Changing a nanobody against a DprA winged helix domain

The binder covers a patch of helices and loops, with an acidic stretch beside exposed methionine and leucine side chains, on a DprA winged helix domain-containing protein from an Acidobacteriota bacterium. All structures and effects here come from a prediction model and may not hold in real binding.

Target: MRPMTPTLLSAGIARDLLTLRQEFFDMPGLCLTAPQVVRLLDVPPEAADCMLTTLLQEGYLFRTTSGAYDRRYPARVES

Starting nanobody: QVQLVESGGGLVQPGGSLRLSCAASGFTPGPYSLGWFRQDPGKEREFVAALIVVIDKTAYADSVKGRFTISRDNAKNTLYLQMNNPKPEDTAVYYCARKDIIRDGPGRTRIRYWGQGTQVTVSS

The predicted pose of the binder on its target:
């Protein structure tokens, strides 16, 4: 349960969110777990969860069956 | 100063193999990722593969998954791209890249470095 939203994030967390989004954008096929985000950005686990939940809610990421996060491309009308 | 130098390019037949190398020097400690990109004349650079060093995580473009492998020899500061079963559409100039992510107050600054490229030609 994550009560935090992008509007509740500090300036540092908001910039880390942008960085995380850019990493997924720059590396098609990148798939990360929350602990990997913690290590990648050197952020507390709560911040990593907040950032990942934000990107899920925006539809930018989806959660794989293994619990990792993968980039979702724009939805096709028929799919 | 900071340098990335590619080598190992050349002519290869489809179904063969080729190994590209990228020697890195002059970089400071910190979190970074390494990667390979490629470019056809008149097109934008295309992502091929990356290695995020701190988490030892790789990513591959769909077009090369299962055929190309990115790896690193930390002792030699050298990044590799093993190209197995290359296809004519893999013909391009291949660039080694490094991206540093530096803390900048409450956020991050991203700095990118590029090598000069090495030509790979896959003949039919």
């Amino acid at each position: 349960m994550r009560p935090m939203t992008p509007t509740l994030l500090s300036a540092g967390i908001a910039r880390d969110l942008l960085t995380l989004r850019q990493e997924f954008f720059d590396m098609p096929g990148l798939c990360l777990t929350a602990p990997q985000v913690v290590r990648l950005l050197d952020v507390p686990p709560e911040a990593a969860d907040c950032m990942l939940t934000t990107l899920l809610q925006e539809g930018y990421l989806f959660r794989t069956t293994s619990g990792a996060y993968d980039r979702r491309y724009p939805a096709r009308v028929e799919s | 100063q900071v340098q990335l130098v590619e080598s190992g390019g050349g002519l290869v037949q489809p179904g063969g193999s080729l190994r590209l190398s990228c020697a890195a020097s002059g970089f400071t400690p910190g979190p970074y990722s390494l990667g390979w990109f490629r470019q056809d004349p008149g097109k934008e650079r295309e992502f091929v593969a990356a290695l995020i060093v701190v988490i030892d995580k790789t990513a591959y473009a769909d077009s090369v998954k299962g055929r190309f492998t990115i790896s690193r020899d930390n002792a030699k500061n050298t990044l590799y791209l093993q190209m197995n079963n290359p296809k004519p559409e893999d013909t391009a100039v291949y660039y080694c890249a490094r991206k540093d992510i530096i803390r900048d107050g409450p956020g991050r600054t991203r700095i990118r470095y590029w090598g000069q490229g090495t030509q790979v030609t896959v003949s039919s």

Numbering is sequential, not by an antibody scheme. Every change is in the binder, and each mutant is made from the running best, initially the starting nanobody.

1. Q: Arg103 in CDR3 hydrogen-bonds to the backbone of target Leu41 and Asp42. My budget covers only predicted improvements. Does Arg103→Ile qualify? A: It doesn't; predicted binding goes down. Isoleucine's side chain cannot donate hydrogen bonds and finds no lasting partner. Binder Arg108 also loses contacts, suggesting that Arg103 steadies the loop.

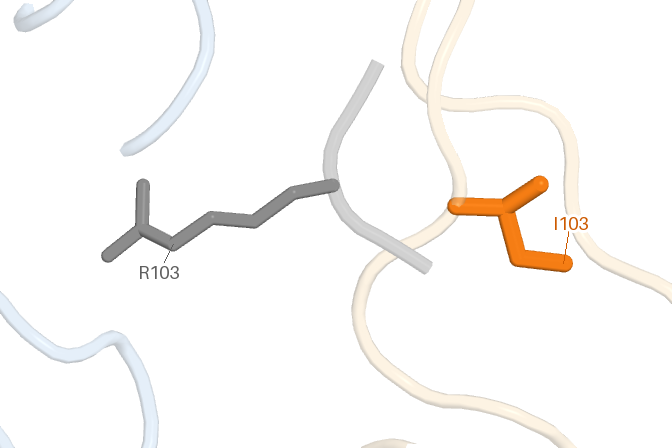
Arg103→Ile, overlaid, with old side chains gray, new ones orange and target residues blue, though none is near enough here. Each close-up shows one of several predicted models, with close polar atoms joined by dashes; the description keeps to bonds found in a majority of the models.

2. Q: In CDR3, Arg108 pairs with target Asp16 and touches Thr19 and Leu41, Arg110 touches Gln22, and both Arg110 and Arg112 pair with Asp26. Does Arg108→Asn + Arg110→Lys + Arg112→Asn hold the target more firmly in the model? A: No, far less firmly. Only Lys110's contact with Gln22 survives. Losing these salt bridges to the acidic helix probably explains the drop.

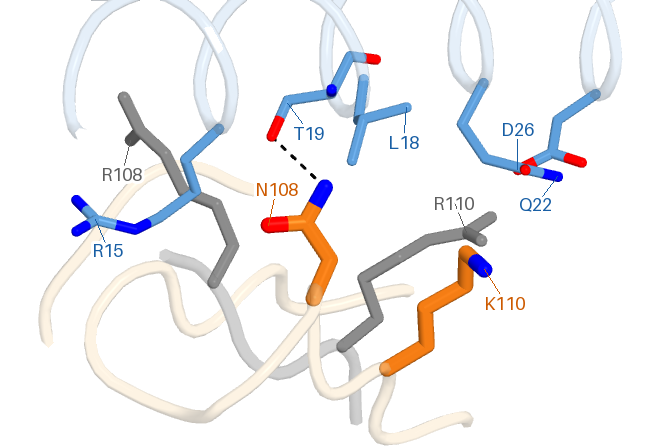
Arg108→Asn + Arg110→Lys, overlaid, near target Thr19, Gln22 and Asp26.

3. Q: Ile55 in CDR2 rests against target Gln36 and Arg39. In CDR3, Asp104 has no lasting partner and Gly107 grazes target Gly12 and Arg15. Estimate whether Ile55→Asp + Asp104→Glu + Gly107→Trp improves, impairs or maintains binding. A: It is predicted to impair it severely. No reliable complex emerges, and the blame cannot yet be divided.

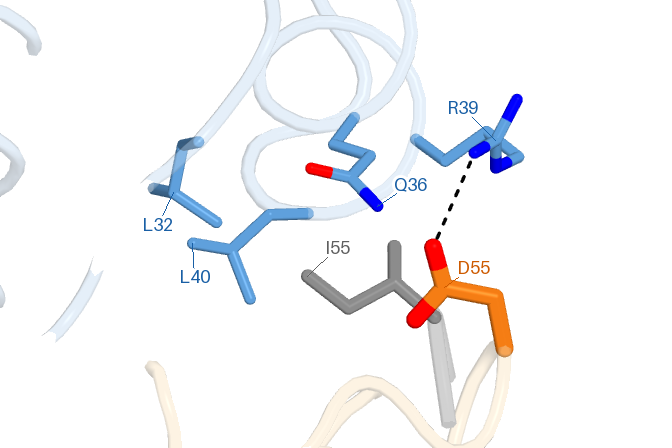
Ile55→Asp near target Gln36, Arg39 and Leu40.

4. Q: Give a verdict on Ile55→Glu alone, replacing that contact with target Gln36 and Arg39: tighter, looser or the same? A: Much looser, by prediction. The model cannot place the binder with confidence. Despite the nearby arginine, this site seems to prefer nonpolar packing to an acid.

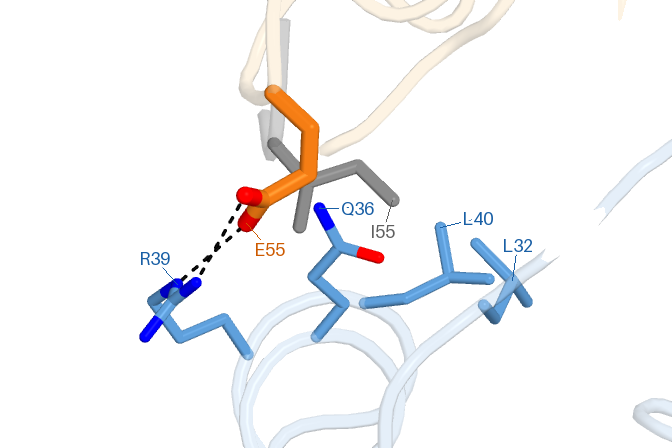
Ile55→Glu near target Gln36, Arg39 and Leu40.

5. Q: Ala50 in CDR2 touches target Met27, Ile101 in CDR3 brushes Thr19 and Glu23, and Arg112 pairs with Asp26. Is it correct that Ala50→Lys + Ile101→Phe + Arg112→Lys outperforms the running best? A: Incorrect; predicted binding is far weaker, with no dependable arrangement. A long, charged lysine against Met27 is one plausible cause.

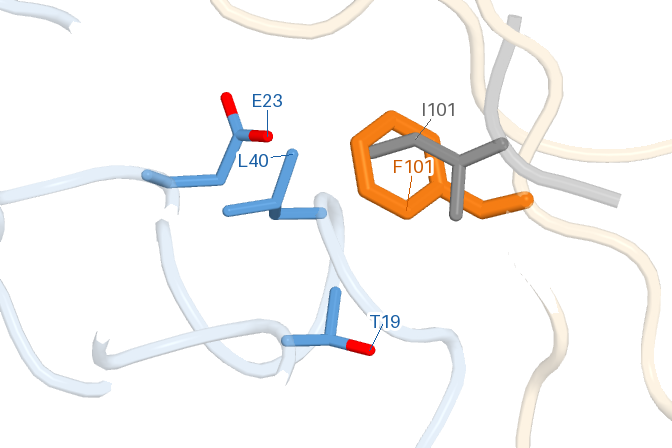
Ile101→Phe near target Thr19, Glu23 and Leu40.

6. Q: I need predicted binding at least as good as the running best's. Does Ile55→Asp alone, where isoleucine meets target Gln36 and Arg39, clear that bar? A: No, it falls short. Asp55 forms a salt bridge with Arg39, which apparently does not repay the lost packing. Mutant 3 fares worse still, so its CDR3 changes probably add harm.

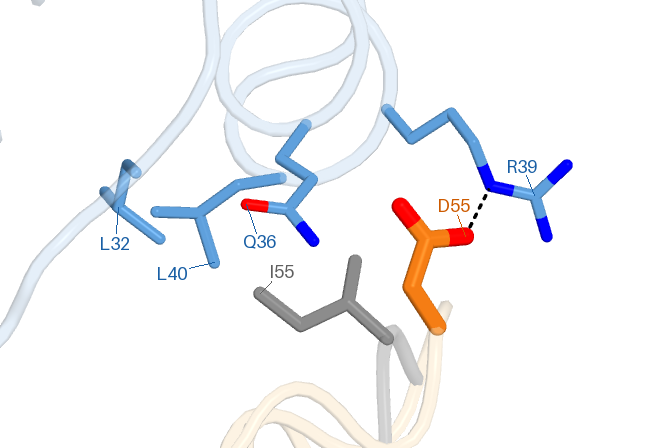
Ile55→Asp near target Leu32, Gln36 and Arg39.

7. Q: Val54 in CDR2 touches target Leu40, and its backbone hydrogen-bonds to Arg39. Does Val54→Ile earn a place in a budget reserved for improvements? A: It does; predicted binding goes up, and this becomes the running best. The contacts are unchanged, so they do not explain the gain, though the extra carbon may fit more snugly against Leu40.

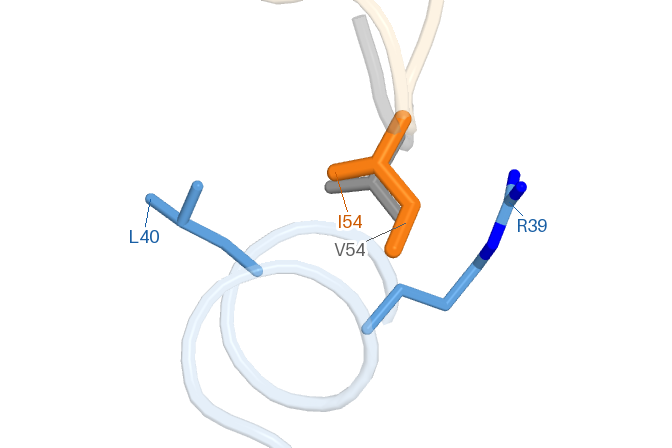
Val54→Ile beside target Arg39 and Leu40.

8. Q: In CDR3, Lys99 pairs with target Glu23 and Asp26, Pro106 grazes Gly12 and Arg15, and Arg110 touches Gln22. I'm curious: is the target bound more firmly with Lys99→Tyr + Pro106→Trp + Arg110→His? A: No, far less firmly in the model, which finds no convincing complex. Removing positive charge opposite the acids is a likely contributor.

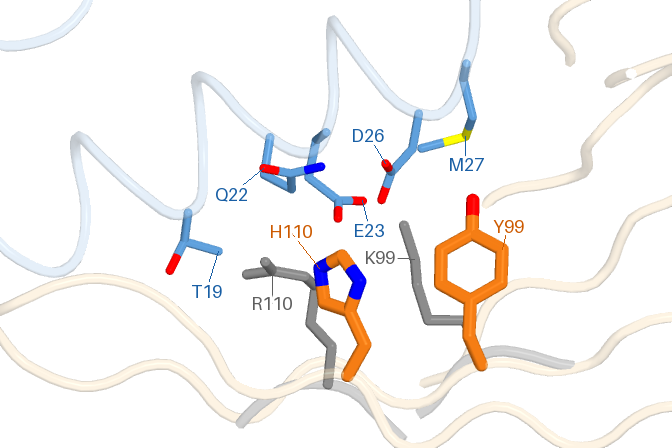
Lys99→Tyr + Arg110→His, laid on the earlier pose, near target Gln22, Glu23 and Asp26.

9. Q: Arg110 lies against target Gln22. Does Arg110→Pro improve, impair or maintain binding? A: The prediction is a large impairment. Pro110 has no lasting contact, and binder Arg108 lets go of target Asp16 and Thr19. Proline's constrained backbone may distort this part of CDR3.

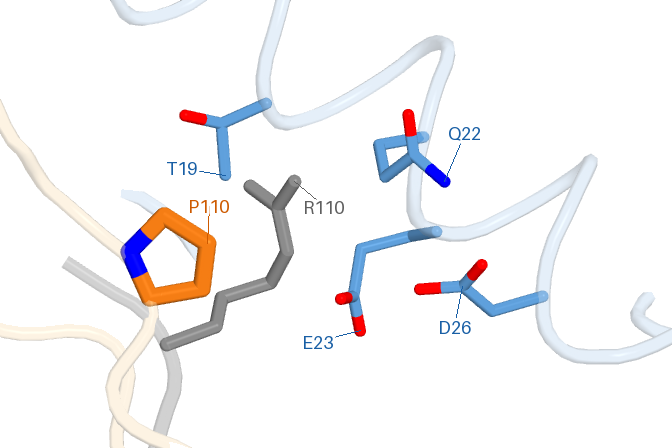
Arg110→Pro near target Thr19, Gln22 and Asp26.

10. Q: Ile102 and Asp104 in CDR3 lack lasting partners, and Pro106 only skims target Gly12 and Arg15. What is the verdict on Ile102→Pro + Asp104→Gly + Pro106→Gly? A: Tighter, by prediction, and all three carry forward. The backbones of Pro102 and Gly104 hydrogen-bond to target Thr19 and Asp16 respectively, while Gly106 stays free. Binder Arg103 shifts toward target Arg39, and Arg108 loses its salt bridge. The loop seems to settle into a better shape, perhaps helped by shedding an acid near Asp16, but no change can claim sole credit.

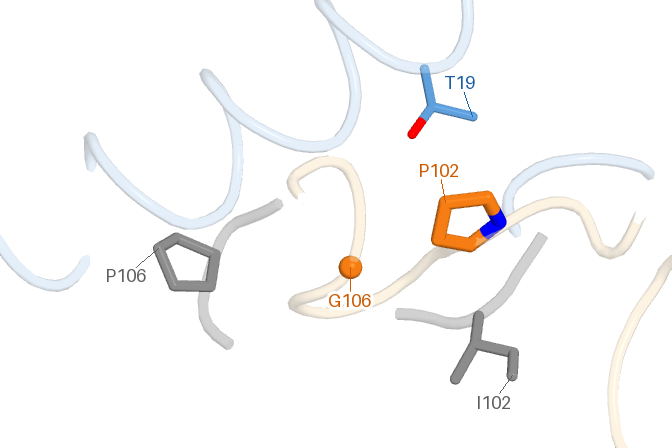
Ile102→Pro + Pro106→Gly, overlaid, with target Thr19.

11. Q: Gly104 bonds to target Asp16, Gly106 is free, and Arg110 now contacts Gln22 and pairs with Glu23 and Asp26. Is it correct that Gly104→Pro + Gly106→Leu + Arg110→Ile beats the running best? A: Incorrect; it underperforms in the model. Ile110 keeps only Gln22, Leu106 finds nothing, and the backbone bonds from positions 102 and 104 vanish. Proline's lack of an amide hydrogen may matter at 104.

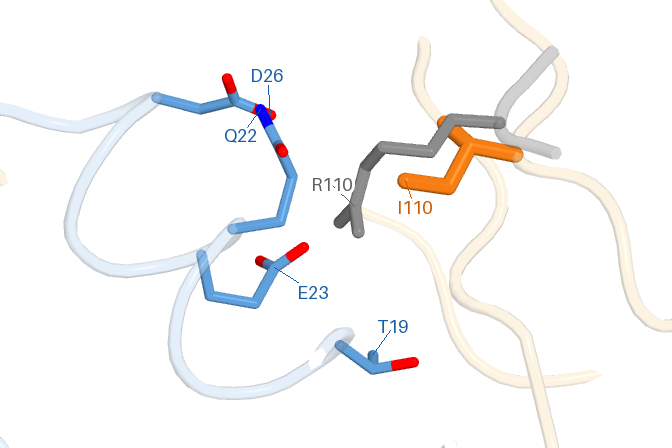
Arg110→Ile near target Gln22, Glu23 and Asp26.

12. Q: Ile54 contacts target Arg39 and Leu40, Pro102 bonds to Thr19, and Arg110 meets Gln22, Glu23 and Asp26. Does Ile54→Val + Pro102→Ile + Arg110→Thr at least match the running best? A: No, predicted binding falls far short. Val54 keeps its contacts, but Ile102 loses its bond and Thr110 only brushes Thr19. Undoing two earlier changes while dropping salt bridges probably compounds the cost.

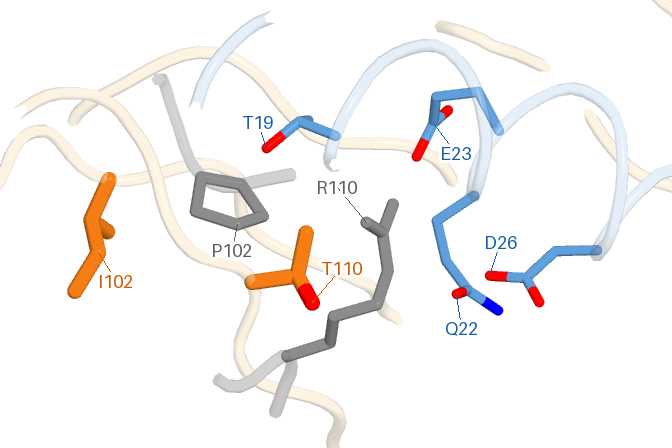
Pro102→Ile + Arg110→Thr near target Thr19, Glu23 and Asp26.

13. Q: Ile52 in CDR2 sits on target Met27 and Leu30, Lys99 pairs with Glu23 and Asp26, and Arg103 grips Arg39 through Asp42. Does Ile52→Leu + Lys99→Asn + Arg103→Trp qualify as an improvement? A: It doesn't; predicted binding drops sharply, leaving no trustworthy complex. Three anchors change together, so any could be responsible.

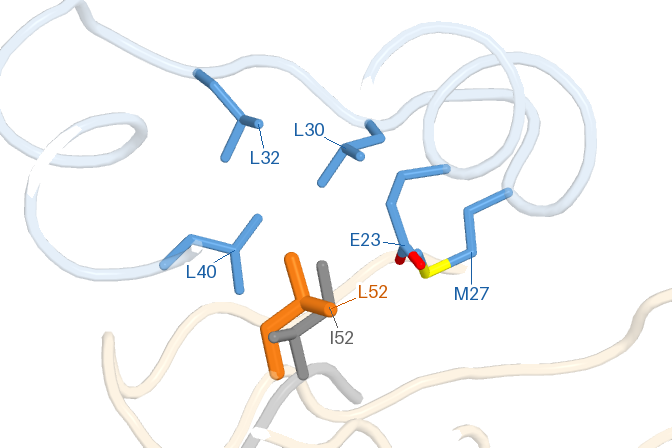
Ile52→Leu near target Met27, Leu30 and Leu32.

14. Q: Pro31 in CDR1 grazes target Leu40. In CDR2, Lys57 touches target Cys31 and bonds to its backbone, while Thr58 has no lasting partner. Does Pro31→Val + Lys57→Val + Thr58→Ala give a firmer hold? A: Yes, firmer in the model, making this the running best. Val57 nestles against target Leu32 and Gln36, and binder Ile55 reaches Leu40, though Arg112 loses its salt bridge. Positions 31 and 58 gain no contacts. Better nonpolar packing may help, but the changes are not separated.

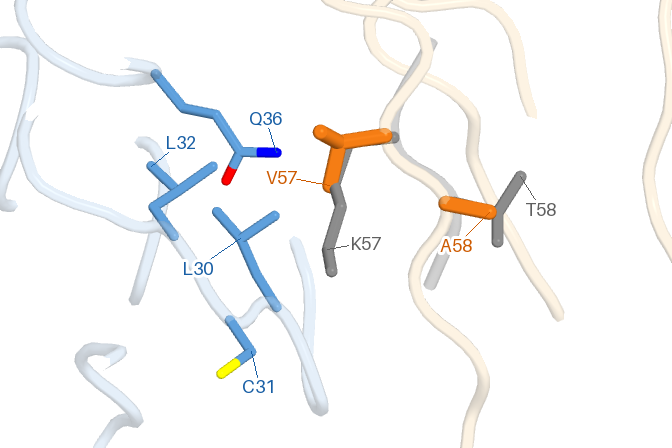
Lys57→Val + Thr58→Ala near target Cys31, Leu32 and Gln36.

15. Q: Val57 touches target Leu32 and Gln36, Arg103 bonds to the backbone of Arg39 and Leu40, and Arg110 meets Gln22 and Glu23. Estimate the effect of Val57→Lys + Arg103→Lys + Arg110→Glu. A: It likely impairs predicted binding. Lys57 returns to target Cys31, Lys103 trades the backbone bonds for a salt bridge with Asp42, and Glu110 disengages, perhaps repelled by the acidic helix.

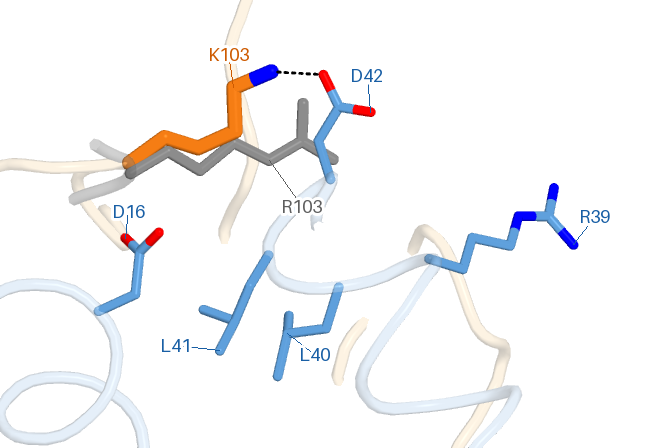
Arg103→Lys near target Arg39, Leu40 and Asp42.

16. Q: Val57 and Arg110 have those same partners, and Gly106 has none. Is Val57→Lys + Gly106→Ile + Arg110→Ile tighter, looser or the same? A: About the same, by prediction, so the running best stays. Lys57 bonds to target Cys31, Ile106 grazes Arg15, and Ile110 retains Gln22. Binder Arg112 pairs with Asp26 again, possibly compensating. This suggests that mutant 15 suffers mainly at 103 or 110.

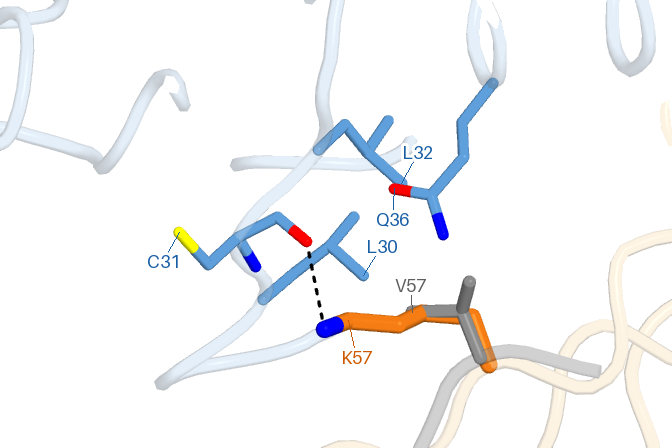
Val57→Lys near target Cys31, Leu32 and Gln36.

17. Q: Ile54 now only brushes target Arg39 and Leu40, Arg103 bonds to their backbone, and Arg112 skims Asp26. Is it correct that Ile54→Val + Arg103→Phe + Arg112→Gln outperforms the running best? A: Incorrect; its predicted binding is weaker. Val54 bonds to Arg39, Gln112 is free, and Phe103 lies against target Asp16, Thr19, Leu20, Leu40 and Leu41. That broad packing may not replace arginine's hydrogen bonds, and binder Pro102 loses its bond too.

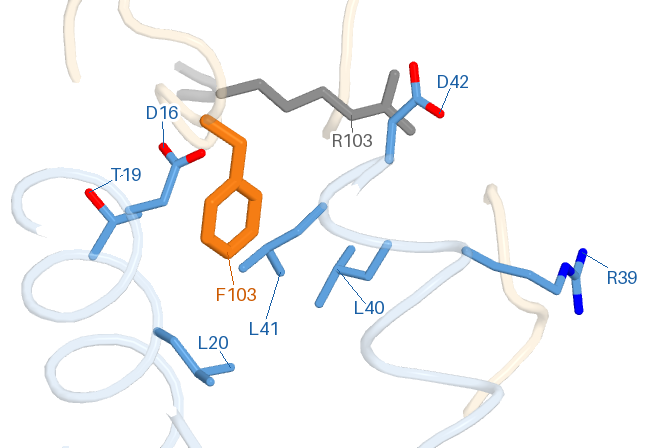
Arg103→Phe among target Asp16, Thr19, Leu20, Leu40 and Leu41.

18. Q: In CDR2, Val57 touches target Leu32 and Gln36, and Ala59 touches Met27 and Leu30; Gly107 is free. Does Val57→Ile + Ala59→Tyr + Gly107→Ile clear the bar set by the running best? A: No, it is predicted to fall far short. Ile57 keeps only Gln36 and Ile107 finds nothing. Tyr59 retains alanine's partners, but binder Phe47 and Ala50 lose Met27, suggesting that the ring pries this patch apart.

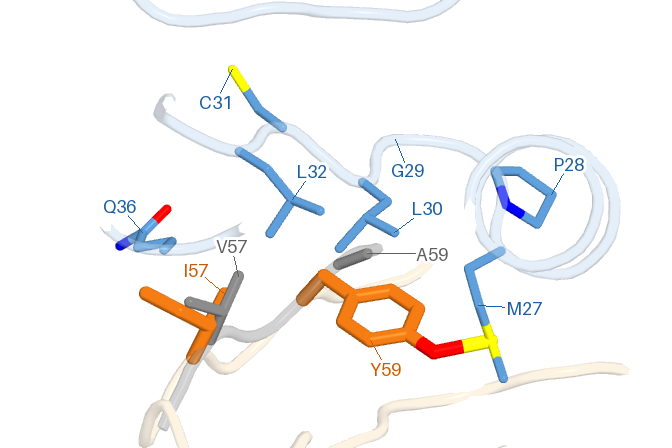
Val57→Ile + Ala59→Tyr near target Met27, Leu30 and Gln36.

19. Q: Gly104's backbone bonds to target Asp16. With a budget only for improvements, does Gly104→Arg qualify? A: It doesn't; predicted binding is flat, and the change is not kept. Arg104 preserves the bond and adds a salt bridge with target Asp42, whose benefit may be offset by the cost of desolvating the charges.

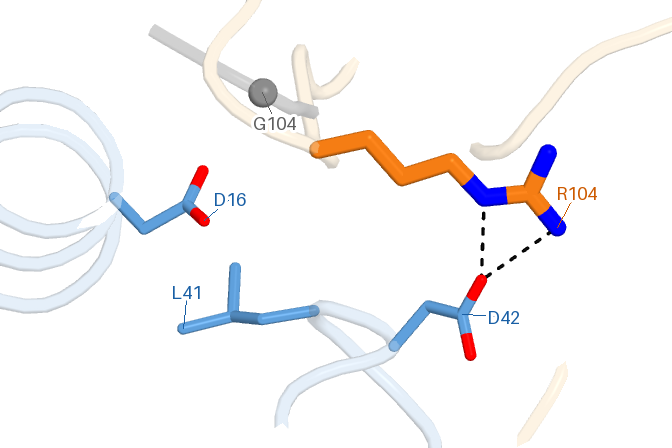
Gly104→Arg near target Asp16, Leu41 and Asp42.

The overall best is mutant 14, which includes the changes from mutants 7 and 10. It is predicted to bind far better than the start, with a confidently modelled interface.

Final nanobody: QVQLVESGGGLVQPGGSLRLSCAASGFTPGVYSLGWFRQDPGKEREFVAALIVIIDVAAYADSVKGRFTISRDNAKNTLYLQMNNPKPEDTAVYYCARKDIPRGGGGRTRIRYWGQGTQVTVSS

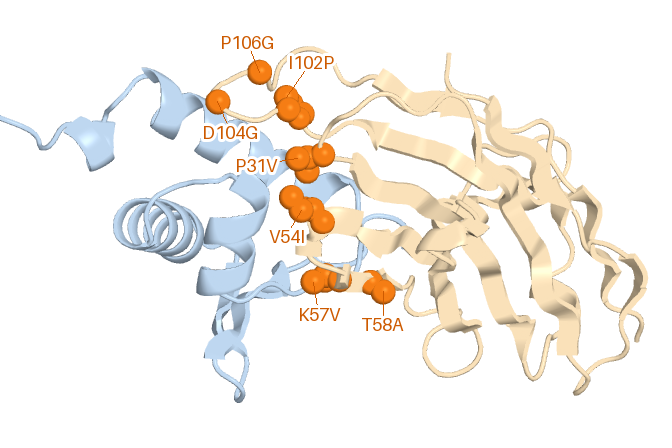
The final complex, target pale blue and binder pale orange, with changed side chains as orange spheres.

The predictions favor nonpolar cover for target Met27, Pro28 and Leu30, supplied by framework Phe47, Ile52 and the small Ala50 and Ala59. Binder Ile54, Ile55 and Val57 suit the surface around target Leu32, Gln36, Arg39 and Leu40. Opposite target Glu23 and Asp26, they favor positive charge from Lys99 and Arg110, although isoleucine at 110 is tolerated in one combination. In the middle of CDR3, they favor Arg103 bonding to the target backbone, and a loop shape that lets Pro102 and Gly104 reach target Thr19 and Asp16.

They disfavor acids at binder position 55, isoleucine at 103 and proline at 110. Less certainly, since these come in combinations, they disfavor bulk at 50 or 59, losing Lys99 and an acid at 110. An added salt bridge alone does not ensure better predicted binding.